# Designing an antibody Fv against a PqqD family protein

The surface that this antibody covered on its target, a PqqD family protein, consisted of helical stretches and the loop between them, with acidic side chains scattered around several hydrophobic ones. All structures and binding effects described here were predicted by computer, and none was measured in a laboratory.

Target sequence: MSLKVSRNPAVDLAPMKNESVLFQPETNKFCLLNATAAFLWNQLERPCTVTELAQKLCDHFDGVSLTEAIRDVEQTVNELLSTKCLTSSQI

Starting antibody: VH: QVQLVQSGAEVKKPGSSVKVSCKASGDVDKYLTISWVRQAPGQGLEWMGGILINYDLKNYAPKFQDTVTITADKSTNTVYMEMRSLRSEDTAVYYCASVEDTPTGNTVLGPWGQGTLVTVSS VL: QSALTQPASVSGSPGQSITISCTGTSSDVENLKYISWYQQHPGKAPKLMIFDVTKRPSGVSNRFSGSKSGNTASLTISGLQVEDEADYYCSSYIKKKKVHVFGGGTKLTVL

Predicted structure:
Amino acid sequence: MSLKVSRNPAVDLAPMKNESVLFQPETNKFCLLNATAAFLWNQLERPCTVTELAQKLCDHFDGVSLTEAIRDVEQTVNELLSTKCLTSSQI
Amino acid sequence: QVQLVQSGAEVKKPGSSVKVSCKASGDVDKYLTISWVRQAPGQGLEWMGGILINYDLKNYAPKFQDTVTITADKSTNTVYMEMRSLRSEDTAVYYCASVEDTPTGNTVLGPWGQGTLVTVSS
Amino acid sequence: QSALTQPASVSGSPGQSITISCTGTSSDVENLKYISWYQQHPGKAPKLMIFDVTKRPSGVSNRFSGSKSGNTASLTISGLQVEDEADYYCSSYIKKKKVHVFGGGTKLTVL
């Protein structure tokens, strides 16, 4: 049983300097994306699992171990799910 | 700190398979990763592959990719290494070792299990 | 053929300093930045002595030190003791492939 996450299609990026901000119109809230979250958002052109996202993060950032990547991805995904910037499905 | 205990020695015939177990206990965390390393008599260490148990995330050295399958039982924190189509040159001590991250994004091996001798002979 | 090459043996007398080399033969080993060293006594599992080229885990004597220069990493044992007689392996983590490689090992004899 694998949980996959996707961008919520109702949510858009708002432009900012070196950071990305998502706007969730249903909740009228903004989600500030740090470098990790912005990277993960960009990887979610298709639904991904936590482990797939963690492998991508680990491969992209030189000083991040796979274990650190999994921890960071889990934390980031949970935050974005709670603010409805991501959606989840099981397949 | 983690303690690793491996299954006992095995004697096998060429062409058969072997499945060695490695049970982790002690300070086991959610990110426990186990590697397998073998050492033929009088020879050096050879990394075979590893598994991040709770995520079933596996990596294999290219030499072993087609003959070795690493699996885990998450409920018991037990890892299995199965090698198929055994040959006499597969005679070796097989170690499991826990994997630890370093702050630079490196990983290292330790603690280690006690080793399991697998002898392949007619 | 290993991506890491070590001499087959080295020897020294108690009290001396000795150095074991580990030379990278492939670009896969990433400037040797992930070099670790393991000690193995006969019949025992290996023990991590050095990681990240120069760092010692807790509990490892400061007689053991690591360095690198160019394409060669080195393990230096100062104040050599009889119990240092063992096999020594360099190892590298290859992060892009998420695999480990070991050198061929060096037998240290203390005479």
């Amino acid at each position: 049983m694998s949980l996959k996450v996707s961008r919520n299609p109702a949510v858009d990026l708002a432009p900012m300097k070196n950071e990305s901000v998502l706007f969730q119109p249903e909740t009228n809230k903004f989600c500030l994306l740090n470098a990790t979250a912005a990277f993960l958002w960009n990887q979610l052109e298709r639904p991904c699992t936590v482990t797939e996202l963690a492998q991508k993060l680990c491969d992209h950032f030189d000083g991040v171990s796979l274990t650190e990547a999994i921890r960071d991805v889990e934390q980031t995904v949970n935050e974005l799910l709670s603010t409805k910037c991501l959606t989840s499905s099981q397949i | 700190q983690v303690q690793l205990v491996q299954s006992g020695a095995e004697v096998k015939k060429p062409g058969s398979s072997v499945k060695v177990s490695c049970k982790a206990s002690g300070d086991v965390d959610k990110y426990l990763t186990i590697s397998w390393v073998r050492q033929a008599p009088g020879q050096g260490l050879e990394w075979m592959g590893g598994i991040l148990i709770n995520y079933d995330l596996k990596n294999y050295a290219p030499k072993f990719q087609d003959t070795v399958t690493i699996t885990a039982d998450k409920s018991t924190n037990t890892v299995y290494m199965e090698m198929r189509s055994l040959r006499s040159e597969d005679t070796a001590v097989y170690y499991c070792a826990s994997v630890e991250d370093t702050p630079t994004g490196n990983t290292v091996l330790g603690p280690w299990g006690q080793g399991t001798l697998v002898t392949v002979s007619s | 053929q290993s991506a890491l090459t070590q001499p087959a043996s080295v020897s020294g007398s108690p009290g001396q300093s000795i150095t074991i080399s580990c030379t990278g033969t492939s670009s896969d080993v990433e400037n040797l930045k992930y070099i670790s060293w393991y000690q193995q006594h006969p019949g025992k599992a290996p023990k991590l002595m050095i990681f990240d080229v120069t760092k010692r885990p807790s509990g490892v004597s400061n007689r053991f030190s690591g360095s690198k220069s160019g394409n060669t990493a080195s393990l230096t044992i100062s104040g050599l003791q009889v119990e240092d007689e063992a096999d020594y392996y360099c190892s590298s983590y290859i992060k892009k492939k998420k695999v480990h490689v070991f050198g061929g090992g060096t037998k240290l004899t203390v005479l």

Numbering is sequential along each chain. Antibody residues are marked VH or VL, and unmarked ones belong to the target.

At the start, VH Tyr31 and VH Tyr55 lay against Ile70 and hydrogen-bonded to Glu74, which also paired with VH Lys30. VH Asp101 bonded to Ser65 and Thr67, while VL lysines engaged Asp59, Asp62 and the loop backbone.

1. VH P103G greatly improved the modelled interface and was carried forward. The proline in CDR-H3 had only grazed Gly63, and the glycine grazed Glu68 as well. Nearby, VH Asp101 shifted its packing from Ser65 to the like-charged Glu68 and lost its bond to Thr67, while VH Leu57 met Thr51. These mixed changes did not explain the gain, though glycine may have allowed a backbone shape that proline forbade.

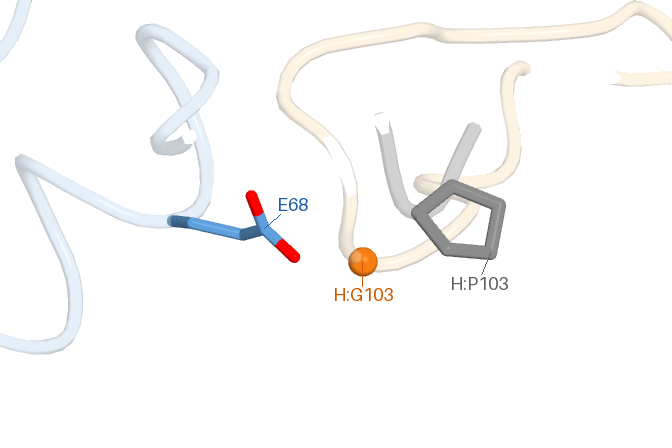
VH P103G is shown beside Glu68, with the old side chain gray, the new one orange and the target's residues blue. Each close-up shows one of several predicted models, with close polar atoms joined by dashes; the discussion ignores those that don't recur across predictions.

2. VL E30R was predicted to be neutral and was not kept. Neither side chain held a lasting contact with the target, which probably explains why reversing this CDR-L1 charge mattered so little.

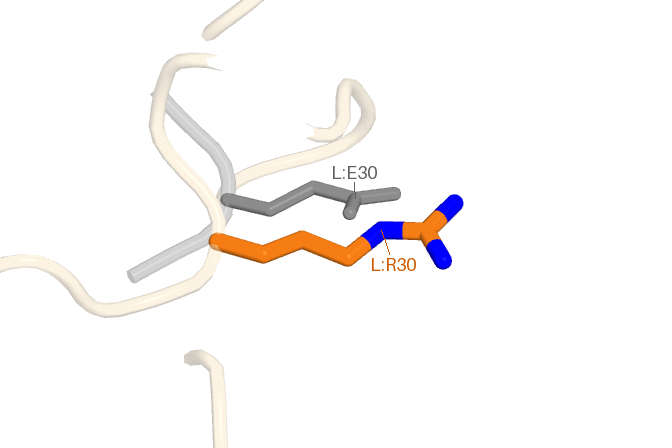
VL E30R is shown with no target residue near enough to draw.

3. With VH Y55S, the design was predicted to bind worse than the best design so far. The CDR-H2 tyrosine had rested on Ile70 and Glu74 and hydrogen-bonded to the latter. Serine kept a hydroxyl but was apparently too short to reach either.

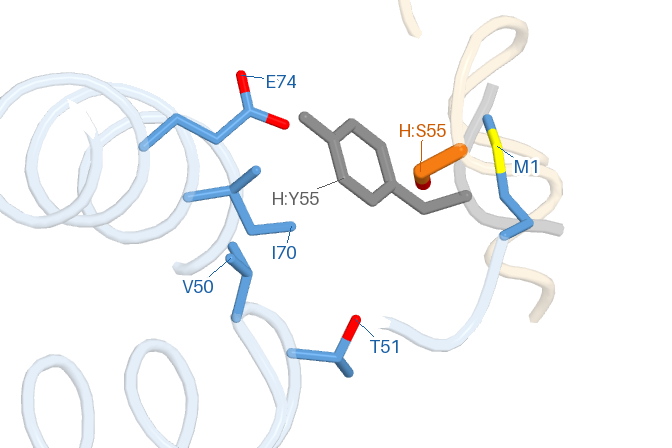
VH Y55S is shown with Met1, Val50, Thr51, Ile70 and Glu74.

4. VH G103P + G105K made the modelled interface deteriorate sharply. VH Gly105 had shared a backbone hydrogen bond with Gly63. Lysine replaced that bond with packing on Gly63 and Glu68 and a salt bridge to Glu68, while the proline made no stable contact. The salt bridge evidently did not compensate, but this design could not separate the two mutations.

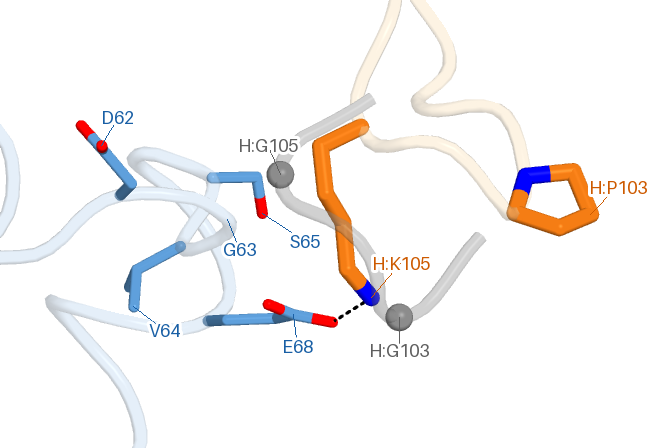
VH G103P + G105K is shown with Asp62, Gly63, Val64, Ser65 and Glu68.

5. VH L57N was predicted to be deleterious. Leucine had packed against Thr51, whereas asparagine only brushed Thr51 and Leu66. A polar amide was probably a poorer match for their nonpolar carbons.

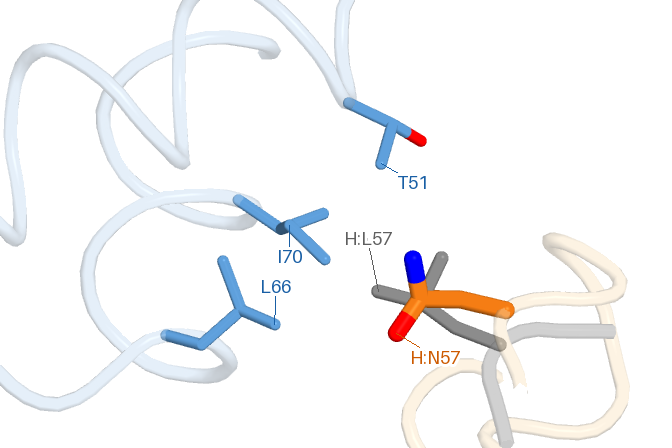
VH L57N is shown with Thr51, Leu66 and Ile70.

6. The VH T107H design was predicted to bind far worse. Threonine had scarcely reached Ser65, while histidine packed against it and hydrogen-bonded to Ser65 and Thr67. However, VH Asp101 lost its own bond to Ser65, and VH Leu57 left Thr51. The bulky ring seemed to gain its contacts at the expense of existing ones.

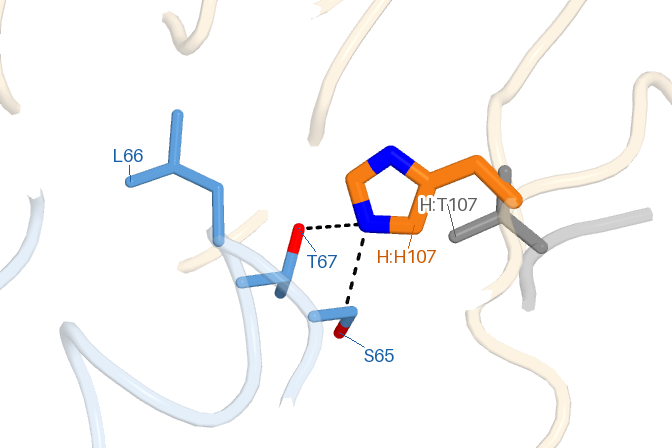
VH T107H is shown with Ser65, Leu66 and Thr67.

7. VH L52I was predicted to be beneficial, and it joined VH P103G in the best design so far. Leucine had only skimmed Ile70, but isoleucine settled against Leu66. Branching closer to the backbone probably fitted the same hydrophobic bulk more snugly to this patch.

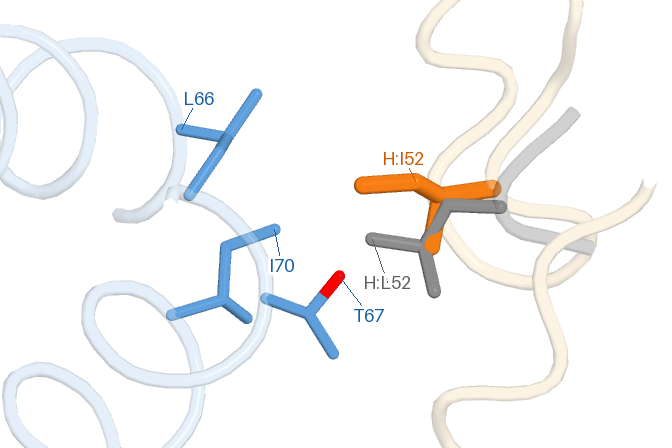
VH L52I is shown with Leu66, Thr67 and Ile70.

8. After VL Y34I, the modelled interface deteriorated. Tyrosine's light touch on Asp62 disappeared, along with the salt bridge from VL Lys33 to that residue. A purely hydrophobic side chain seemed ill suited beside this acidic part of the loop.

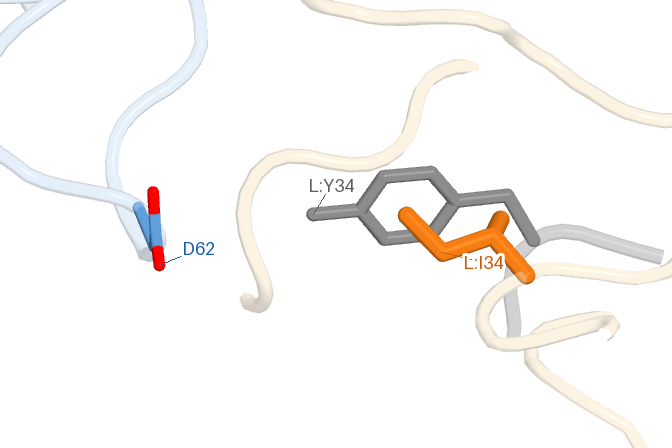
VL Y34I is shown with Asp62.

9. VH L57R gave a design that was predicted to bind worse. Arginine stayed against Leu66 and added a hydrogen bond to Gln55, but gave up leucine's packing on Thr51. As with asparagine, a polar group appeared to be a poor exchange for that nonpolar fit.

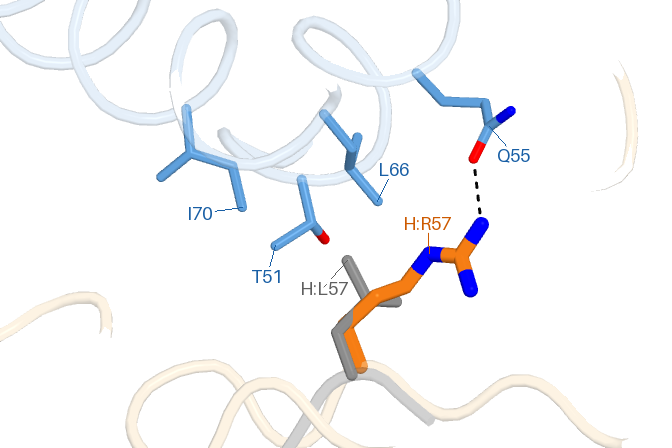
VH L57R is shown with Thr51, Gln55, Leu66 and Ile70.

10. VH G105S was predicted to be strongly deleterious. Glycine had bonded backbone to backbone with Gly63, but the serine design could not be placed reliably, so its contacts were unknown. That close approach may have required glycine's small size or unusual backbone angles.

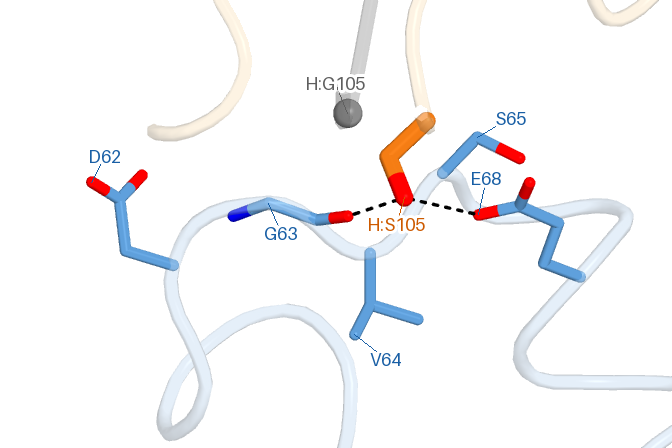
VH G105S is shown with Asp62, Gly63, Val64, Ser65 and Glu68.

11. With VH Y55R + VL K95G, the modelled interface deteriorated greatly. Arginine reached Val50 and formed a salt bridge with Glu74, but lost tyrosine's packing on Thr51 and Ile70. Glycine removed the lysine's hydrogen bonds to the backbone of Cys58, Phe61, Asp62 and Val64, and VL Lys33 lost its salt bridge too. Either mutation, or both, could have been responsible.

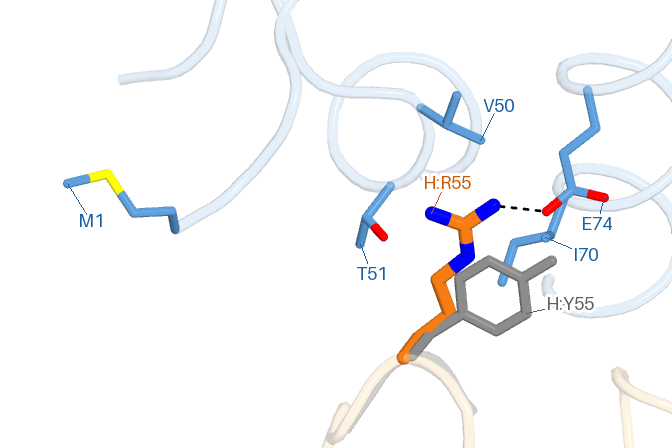
VH Y55R is shown with Met1, Val50, Thr51, Ile70 and Glu74.

12. The design carrying VH D101I was predicted to bind much worse. Aspartate had hydrogen-bonded to Ser65 despite lying against the negative Glu68. No trustworthy arrangement emerged with isoleucine, whose side chain cannot form that bond. The polar contact may have been worth more than relief from repulsion.

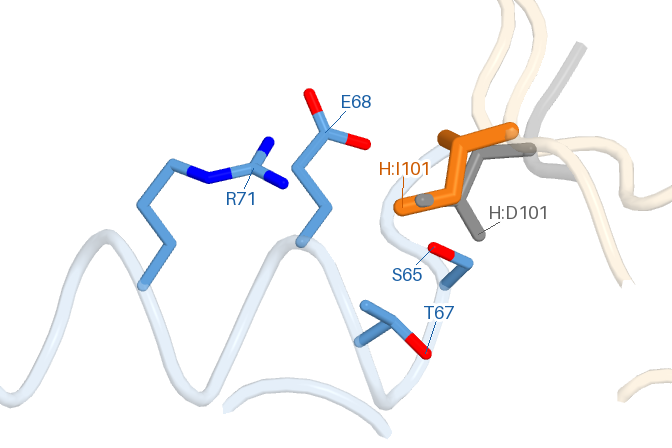
VH D101I is shown with Ser65, Thr67, Glu68 and Arg71.

13. VH G103P, this time alone, was predicted to be highly deleterious. Both residues merely grazed Gly63 and Glu68. Although VH Asp101 regained packing on Ser65, VH Gly105 lost its backbone bond to Gly63, suggesting that proline acted through the shape of CDR-H3. Proline alone might therefore have accounted for design 4.

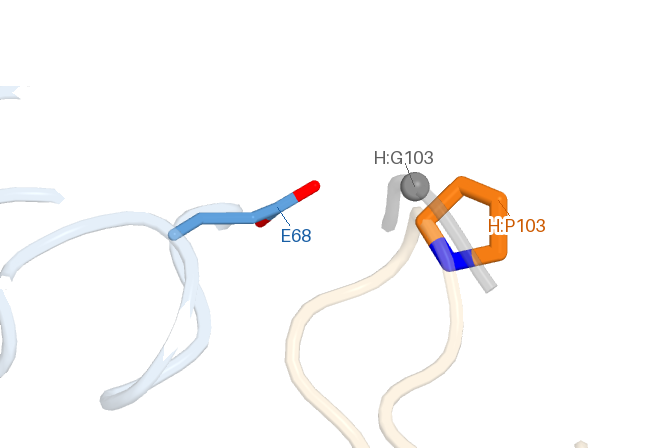
VH G103P is shown with Glu68.

14. VH I52D + L57T caused a large deterioration in the modelled interface. Both original residues had rested on Leu66, and the leucine also on Thr51. The new complex was too uncertain to interpret. A charge beside Leu66 and a shorter neighbour were both plausible costs.

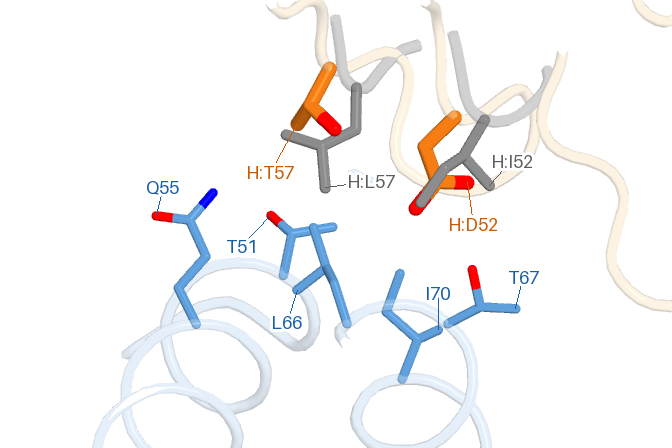
VH I52D + L57T, laid onto the earlier design's pose, is shown with Thr51, Gln55, Leu66, Thr67 and Ile70.

15. With VH Y31I, the antibody was predicted to bind worse. Isoleucine preserved the packing on Ile70 and Arg71 and added Thr67, while VH Tyr55 reached Val50. The hydrogen bond to Glu74 was gone, however, and extra packing apparently could not replace it.

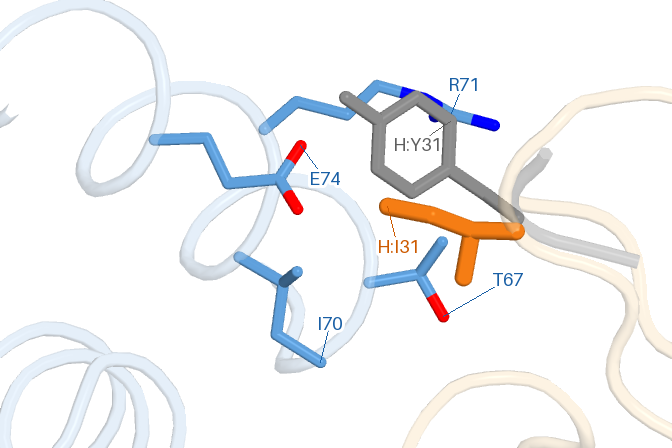
VH Y31I is shown with Thr67, Ile70, Arg71 and Glu74.

16. VH N54I + VL Y34R was predicted to bind better and became the best design so far. Where tyrosine had only brushed Asp62, arginine formed a salt bridge with it and a hydrogen bond to its backbone. Elsewhere, VH Asp29 paired with Arg71, VH Tyr31 packed against Glu74, and VH Ile52 reached Ile70. VH position 54 held no lasting contact before or after, so arginine offered the more direct explanation, but neither mutation was tested alone.

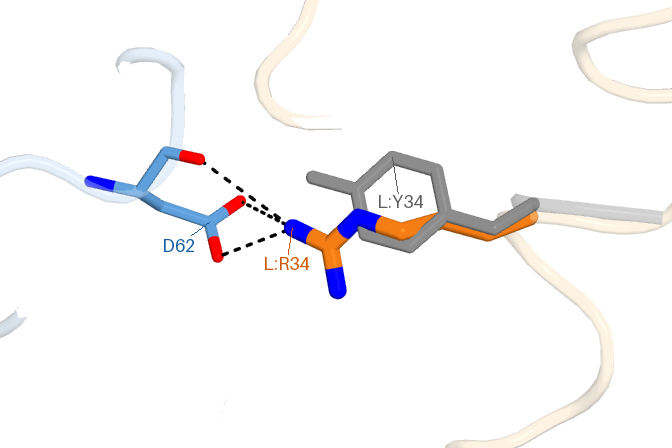
VL Y34R is shown with Asp62.

17. VH Y31R was predicted to be severely deleterious. Arginine formed a salt bridge with Glu74, but lost the packing on Ile70 and brought positive charge beside Arg71. The salt bridges from VH Asp29 to Arg71 and from VH Lys30 to Glu74 both vanished, suggesting that it disturbed charges that were already paired.

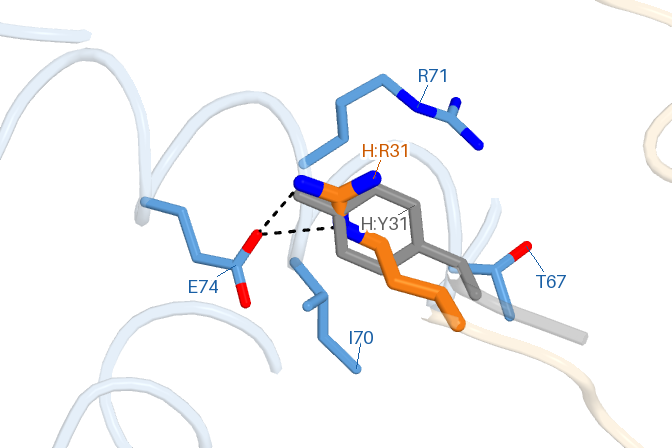
VH Y31R is shown with Thr67, Ile70, Arg71 and Glu74.

The best design overall was design 16, carrying VH P103G + L52I + N54I and VL Y34R. It was predicted to bind far better than the starting antibody, and its interface was modelled with confidence.

Final antibody: VH: QVQLVQSGAEVKKPGSSVKVSCKASGDVDKYLTISWVRQAPGQGLEWMGGIIIIYDLKNYAPKFQDTVTITADKSTNTVYMEMRSLRSEDTAVYYCASVEDTGTGNTVLGPWGQGTLVTVSS VL: QSALTQPASVSGSPGQSITISCTGTSSDVENLKRISWYQQHPGKAPKLMIFDVTKRPSGVSNRFSGSKSGNTASLTISGLQVEDEADYYCSSYIKKKKVHVFGGGTKLTVL

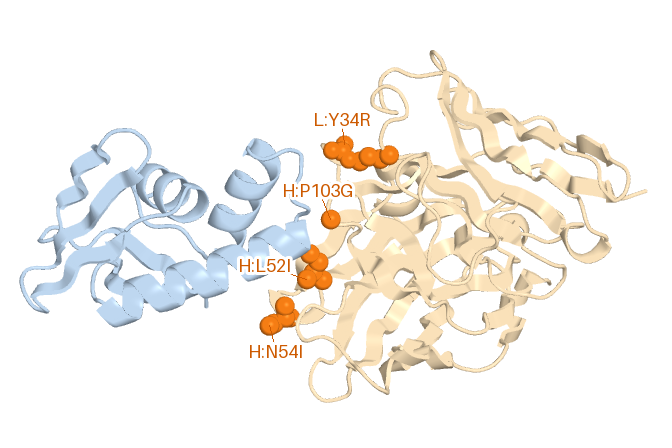
The whole final complex is shown with the target pale blue, the antibody pale orange and the side chains that differ from the start as orange spheres.

On the target's helices, the predictions favored tyrosines at VH 31 and VH 55, each covering Ile70 while hydrogen-bonding to Glu74, and isoleucine at VH 52 against Leu66 and Ile70. VH Asp29 and VH Lys30 supplied matching charges for Arg71 and Glu74. Leucine was preferred to polar residues at VH 57, although it was not among the final model's main contacts.

Around the target's loop, they favored positive VL side chains: VL Lys33 and VL Arg34 at Asp62, VL Lys95 along the backbone, and VL Lys98 at Asp59. In CDR-H3, they favored glycines at VH 103 and VH 105, aspartate at VH 101 for Ser65, and the compact threonine at VH 107. They argued against proline at VH 103, positive charge next to Arg71, and new polar contacts that displaced existing packing or hydrogen bonds.